# Substitutions in a minibinder against a Pezizomycotina SET domain-containing protein

The target is a SET domain-containing protein from Pezizomycotina.

Target sequence: MSGRSKSLEGAGVLDDSATADTRPPPDDEQRSRSRHIALSRVSGLQLRLDTPKGRGVFATQRIASGTVVDICPVLILSQTDNELVSQTALYHYSYNWPVQQPDGRIVQHQAIIFGLGSMFNHSTRDQNVVWRRDLEAQTVVYTALRDIQAGEELCISYGSNLWFEDADETTDVPESETDLLESIEIGG

Starting binder sequence: MLKELVEYYNELDRIYFEMAEGGLGEPTFEELRDIWIAKRLIFEIIDLLKKGEDTSELLKELEEVLKKVEGYYEKHIAEKEAKERQ

Structure prediction before any mutation:
């Protein structure tokens, strides 16, 4: 598919470069039709490579509760691509994404997250970051659930009923997930 | 109690992912945080149980937050159903 460039004039369009992406909108209605998506990422993050879990994102300074850690744009995959991705390693970097059809039905797709969202490790017990979709912006917003101190890892939840099976892969507790359930029993 | 705590945790996790992943509305940060608080309370209660310590104060907090979460879930279900009728 790659035809030549759309413009054969190469050199003649320089004078148009200063036109803003949108005209100054005449009112709020026009502005709501043309929206820019603001992205942000908190300072004071580092990727560490030598943790018991492998790679992880850590705070180098305090991050206050409620701080937006990262806003990550996504690529929403087609239904056909959903099936292919689910059988590959890319699944580990994907999120379910609800897509509204013209008839109003919601169909689940997969979305690939670009940004730090694919780098956070899971912790069932020590989750300190939550994510949510912004469906109109097609982004995922990651927010600190509590104050995160310098030196702490930023962890999300991958979800599901797997917390008993994976109490942190590198666990500072030598027990399996089933042993975790046994250790919780109250003598009875 | 322990079995009930595990059941509550799994239900909270399911609700969280229906709201966050399943297209059940667009939950606010505060709603997702309350679900997280409930999950953390469950782990704190489990820790106290392992130490043989009193859990009654945390259980009361858990009951309060579970009621909030149930309300959030019902709200989002109602909103989704209203949209599907249109």
């Amino acid at each position: 598919m790659s035809g030549r460039s759309k413009s054969l004039e190469g050199a003649g369009v320089l004078d148009d470069s200063a036109t803003a992406d949108t005209r100054p909108p005449p009112d709020d209605e026009q502005r709501s039709r043309s929206r820019h998506i603001a992205l942000s990422r908190v300072s004071g993050l580092q990727l560490r490579l030598d943790t018991p879990k492998g790679r992880g994102v850590f705070a180098t300074q305090r991050i206050a509760s409620g701080t937006v850690v990262d806003i990550c744009p996504v690529l929403i995959l087609s239904q056909t691509d959903n099936e292919l991705v689910s059988q590959t390693a890319l699944y580990h970097y994907s999120y379910n994404w609800p897509v509204q059809q013209p008839d109003g039905r919601i169909v689940q797709h997969q979305a690939i997250i670009f940004g730090l969202g694919s780098m956070f490790n899971h912790s069932t017990r020590d989750q300190n970051v939550v994510w949510r979709r912004d469906l109109e912006a097609q982004t995922v917003v990651y927010t600190a659930l509590r104050d995160i101190q310098a030196g702490e890892e930023l962890c999300i939840s991958y979800g599901s009923n797997l917390w008993f099976e994976d109490a942190d892969e590198t666990t500072d507790v030598p027990e399996s997930e089933t042993d975790l359930l046994e250790s919780i029993e109250i003598g009875g | 109690m322990l079995k009930e705590l595990v059941e509550y945790y799994n239900e909270l996790d399911r609700i969280y992912f229906e709201m966050a992943e399943g297209g059940l509305g667009e939950p606010t940060f505060e709603e997702l945080r309350d679900i997280w608080i409930a999950k953390r309370l469950i782990f704190e209660i489990i820790d106290l149980l392992k130490k043989g310590e009193d859990t009654s104060e945390l259980l009361k907090e858990l009951e309060e937050v579970l009621k909030k979460v149930e309300g959030y879930y019902e709200k989002h279900i109602a909103e989704k159903e209203a949209k599907e009728r249109q």

All structures and outcomes here are computed predictions, and none comes from a binding experiment.

## Helix 1 and its partners on helix 2

The F17W variant scores level with the parent sequence, meaning the best design so far, here the starting binder. In helix 1, either ring rests against target W131, Y158 and G159. The binder shifts, and its R40 loses a hydrogen bond to the target R125 backbone. The larger ring appears to fit without reaching anything new.

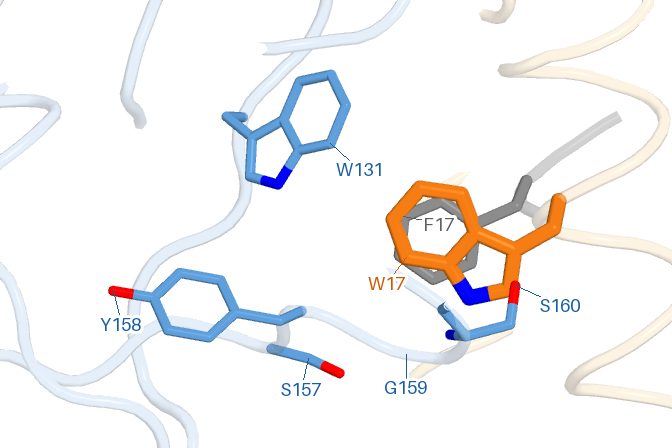
F17W beside target W131, Y158 and G159, with the old side chain gray, the new one orange and target residues blue. Each close-up shows one of several predicted models, with close polar atoms joined by dashes; only those that persist from model to model count as bonds in the text.

Combining Y9F, E21P and W36I gives a variant that scores far below the parent sequence and has no reliable placement on the target. In the parent, helix 1 residues Y9 and E21 touch target T124 and N96 respectively, while W36 in helix 2 lies against target Q127, L145 and R146. Proline can disrupt a helix and isoleucine covers less surface than tryptophan, but neither effect is isolated.

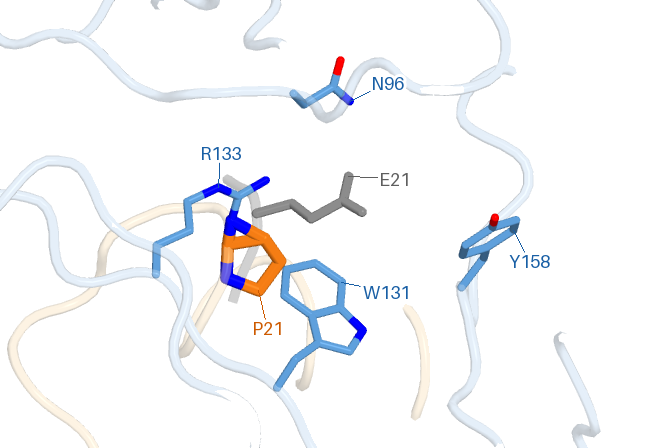
E21P with target N96, W131, R133 and Y158.

A20F with L49N and K50H also scores far below, again without a dependable binding position. The backbone of A20, in helix 1, hydrogen-bonds to target R133, whereas L49 and K50 in helix 2 make no lasting contact. A bulky ring might crowd that close approach, although losing the hydrophobic leucine could also unsettle the binder.

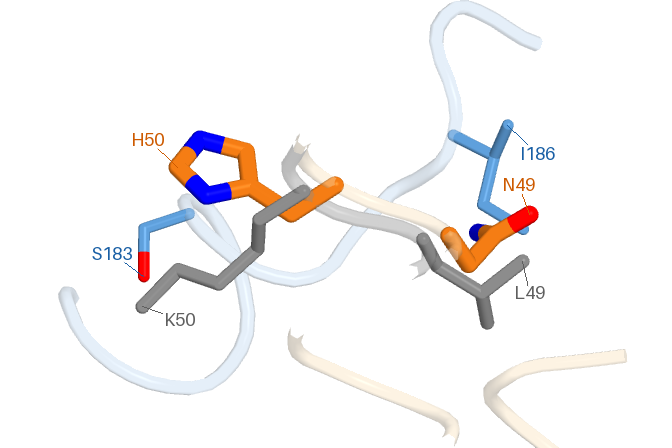
K50H and L49N near target S183 and I186, with the variant laid onto the earlier design's pose.

A20S alone scores on a par with the parent sequence. Serine keeps the backbone bond to target R133 and adds contact with W131. Binder Y16 reaches target S157, but F17 leaves target Y158 and G159, so gains and losses may cancel.

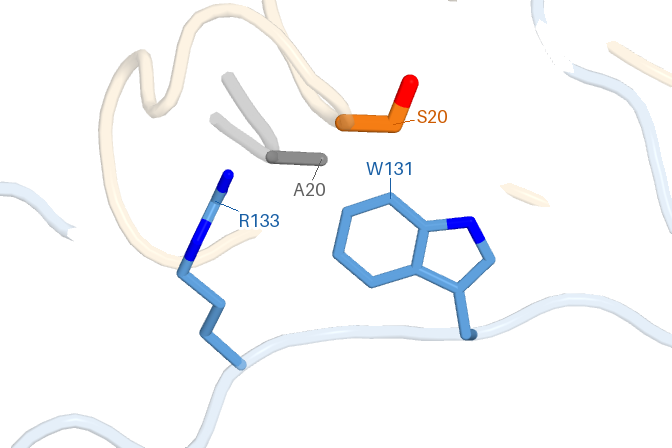
A20S beside target W131 and R133.

The variant carrying Y16F, E26R and W36Y falls far below the parent sequence. F16 still touches target V130, and R26, in the loop between the helices, removes a like-charge pairing with target D134. Y36 retains the hydrogen bond to the target Q127 backbone and bonds to R146 instead of lying against it. However, the binder moves, and its D13 and E21 lose hydrogen bonds to target S160 and N96. These losses may outweigh the reasonable local chemistry.

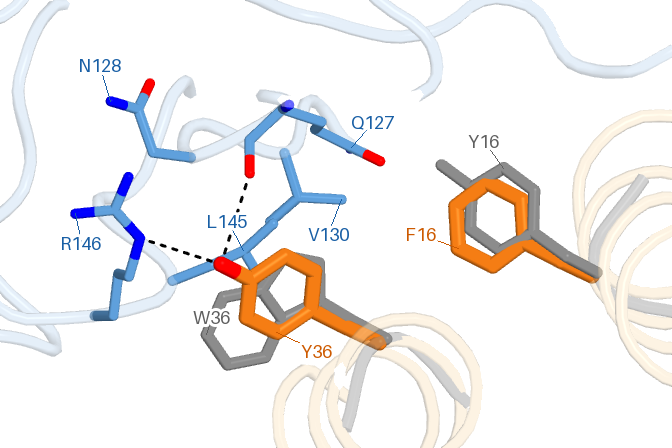
W36Y and Y16F with target Q127, V130, L145 and R146, the old binder laid onto the new pose.

## Helix 2 around target L145

Together, F17H, R33M and W36L score far below the parent sequence, and no trustworthy complex emerges. The substitutions replace the ring against target W131, the arginine that hydrogen-bonds to the target L145 backbone, and the tryptophan beside it. Every variant so far that replaces binder W36 fares badly, which suggests that it matters, though it never changes alone.

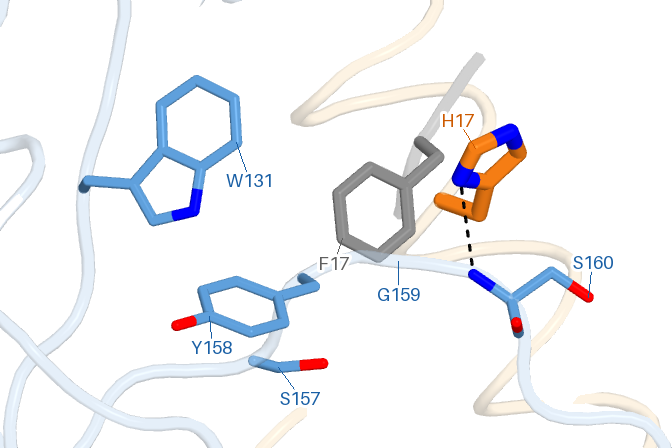
F17H with target W131, Y158 and G159.

R33Y leaves the score about where it was. In a shifted pose, tyrosine stays against target L145 but lacks arginine's hydrogen bond to its backbone. That bond therefore seems dispensable in this setting.

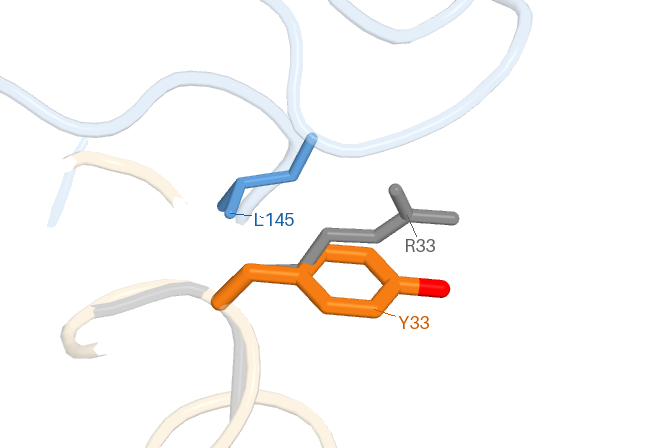
R33Y beside target L145, with the old binder laid onto the new pose.

With A20S, R33H and R40Q, the variant scores above the parent sequence and takes its place. S20 adds contact with target W131. In helix 2, H33 preserves both the contact and the backbone hydrogen bond at target L145, and Q40 preserves the bond to the target R125 backbone. As the binder shifts, its L2 reaches target L180 and its V6 leaves target F164. Shedding positive charge near target R125 and R146 may help. A20S was neutral alone, and the gain cannot be assigned to any single substitution.

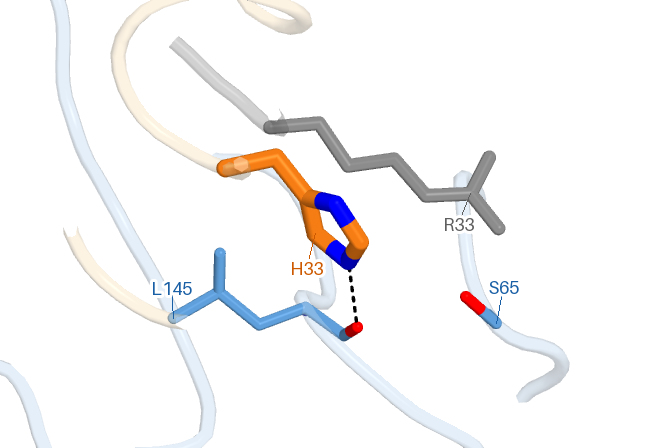
R33H with target S65 and L145.

On this new parent sequence, F29Y scores about the same. The phenylalanine in helix 2 nestles among target G66, V130, T143, A144 and L145. Tyrosine keeps V130 and T143 and hydrogen-bonds to the A144 backbone, apparently an even exchange of nonpolar contact for a polar bond.

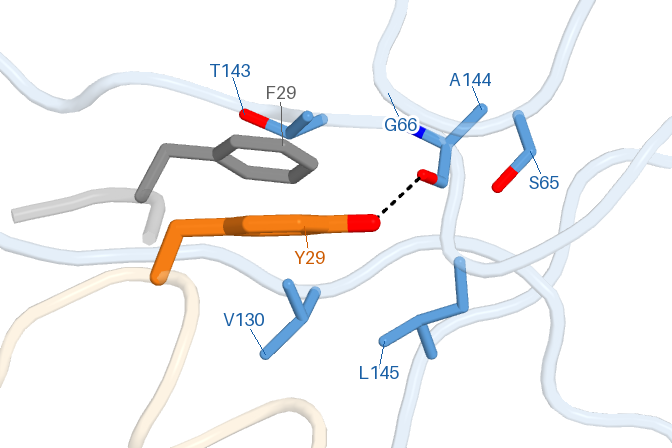
F29Y among target G66, V130, T143, A144 and L145.

## The surface around target W131 and S160

No clear change in score follows from E21D, L32Q and F43I. D21 gives up contact with target W131 and forms a salt bridge with R133, as does binder E26. In helix 2, Q32 stays against target V130 and bonds to the W131 backbone, while I43 keeps phenylalanine's contacts with target T124 and R125. Binder S20 parts from target W131, and the added polar interactions bring no net benefit.

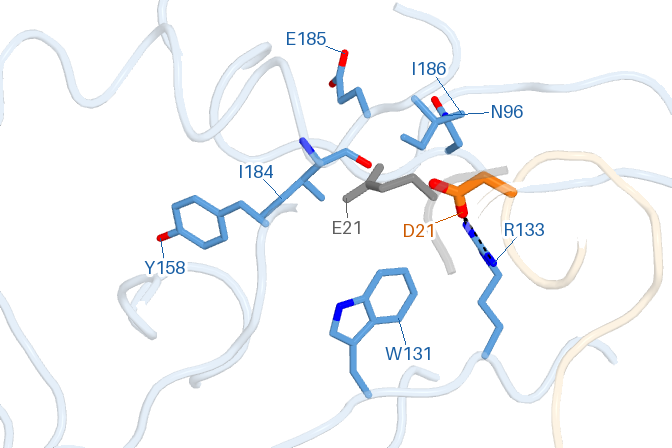
E21D with target N96, W131, R133 and Y158.

F17W, now made in the updated parent sequence, again scores level. Here phenylalanine rests on target S160, while tryptophan only grazes Y158 and G159. Extra ring size offers no predicted advantage in either background.

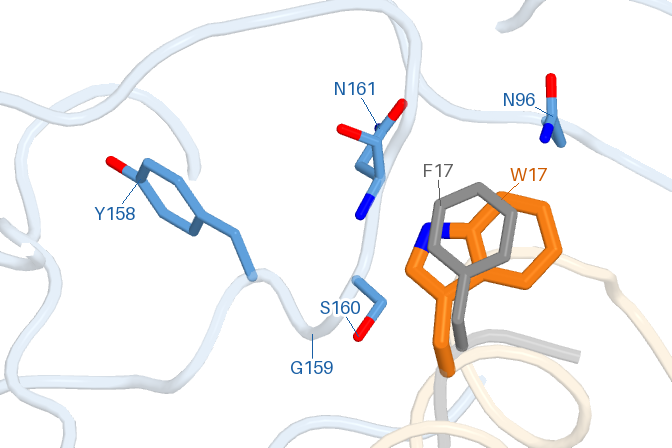
F17W near target Y158, G159 and S160.

The M1Q, E21Y and K50Y variant matches the parent sequence in score. Y21 spreads over target Y95, W131 and Y158, with hydrogen bonds to W131 and the S157 backbone. At the binder's N-terminus, Q1 loses methionine's contact with target I184 and L2 leaves target L180, which may offset that richer fit. Y50 has no stable partner, where lysine only brushed target D172.

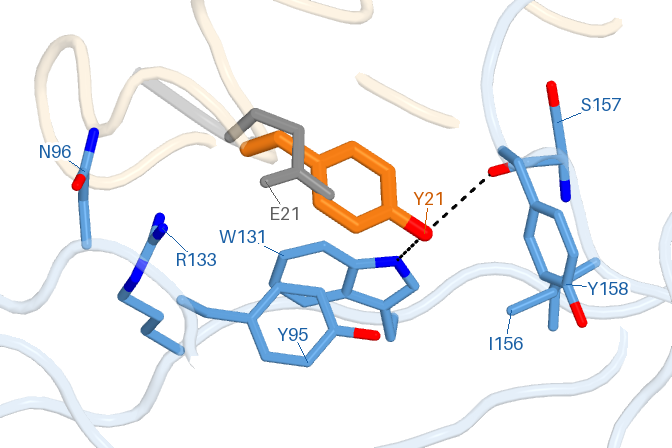
E21Y with target Y95, N96, W131, S157 and Y158.

K3E, D13N and S20A, all in helix 1, together score roughly level with the parent sequence. E3 loses contact with target L181, N13 loses the hydrogen bond to the target S160 backbone, and A20 leaves target W131 while keeping its backbone bond to R133. The contacts do not explain why these losses are tolerated.

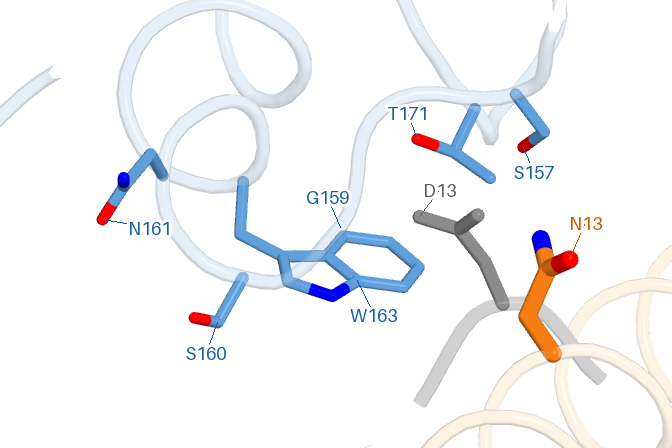
D13N near target S157, G159, S160 and N161.

## The contacts at target L145 and R133

H33L alone scores far below the parent sequence. Leucine cannot form histidine's hydrogen bond to the target L145 backbone and scarcely reaches that residue. The binder shifts, and its E21 and Q40 lose hydrogen bonds to target R133 and R125. Since tyrosine was tolerated without the L145 bond in the starting binder, the cost may lie in poorer contact with L145 and the wider displacement.

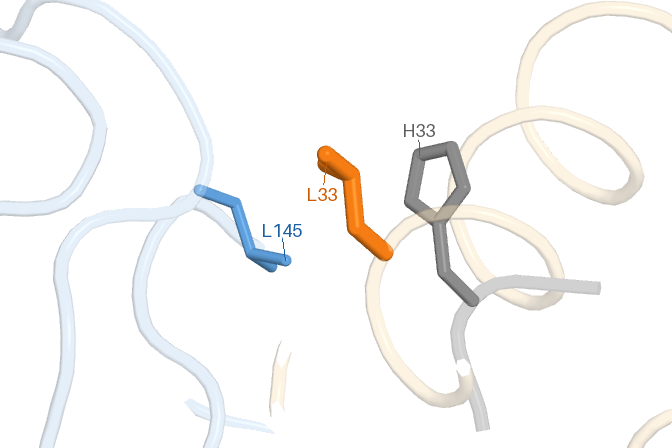
H33L beside target L145.

M19F scores above the parent sequence and is carried forward. Methionine, late in helix 1, only skims target R133, whereas F19 hydrogen-bonds to it through the backbone, in place of binder E21. In the adjusted pose, binder Y16 bonds to target W131, and binder E26 trades its unfavorable proximity to target D134 for a salt bridge with R133. The ring itself has no evident target partner, so it probably acts indirectly, by shaping or positioning the binder. Similar E26 changes accompanied the neutral E21D variant, so the salt bridge alone is unlikely to explain the gain.

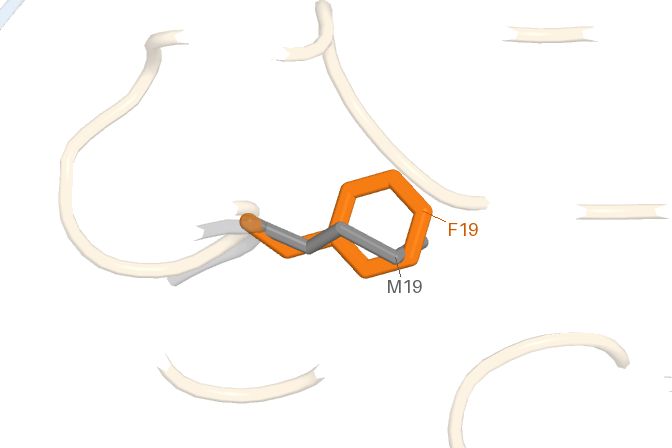
M19F, with no target residue close enough to be drawn.

A variant with K3M, H33F and I42L scores below this parent sequence. Positions 3 and 42 make no persistent target contact before or after. F33 stays against target L145 without the backbone hydrogen bond, and binder Y16 loses its bond to target W131. Position 33 is a plausible cause, but the earlier tolerance of tyrosine and the accompanying substitutions leave this uncertain.

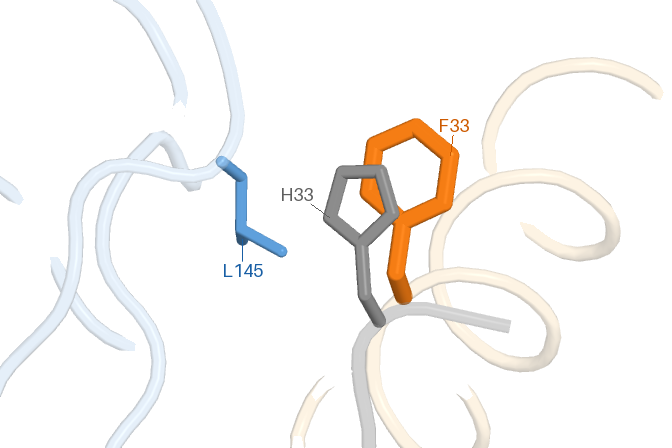
H33F beside target L145.

## The interface as a whole

The best design carries M19F, A20S, R33H and R40Q. It scores far above the starting binder, and its interface is predicted with confidence.

Final binder sequence: MLKELVEYYNELDRIYFEFSEGGLGEPTFEELHDIWIAKQLIFEIIDLLKKGEDTSELLKELEEVLKKVEGYYEKHIAEKEAKERQ

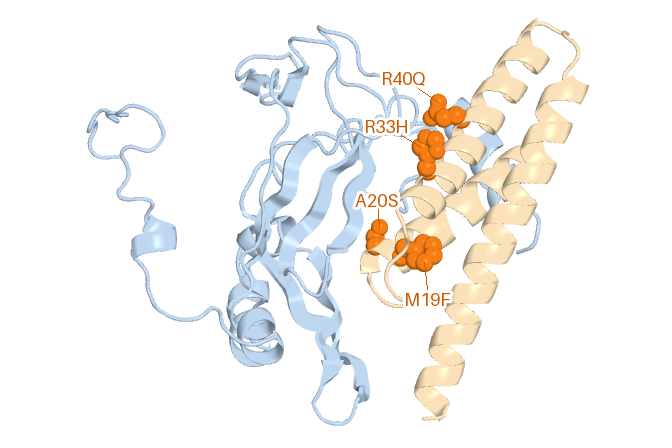
The final complex, with the target pale blue, the binder pale orange and side chains that differ from the start as orange spheres.

The predictions favor a binder that pairs aromatic contact with hydrogen bonds, many to the target's backbone. In helix 1 and the following loop, Y16 bonds to target W131 and S157, the backbone at positions 19 to 22 engages target R133, N96 and Q108, and acidic E26 pairs with target R133. Phenylalanine is preferred to methionine at position 19, and alanine or serine suits position 20.

In helix 2, the predictions favor an aromatic residue at 29 against target V130 and T143, histidine at 33 against target L145, and tryptophan at 36 across target Q127, L145 and R146. Polar Q40, hydrophobic F43 and acidic D47 line up along target R125. Enlarging F17 brings no predicted gain.

The clearest substitution to avoid is leucine at 33. Replacing W36, or placing phenylalanine at 20 or proline at 21, also looks risky, although that evidence comes only from combined substitutions.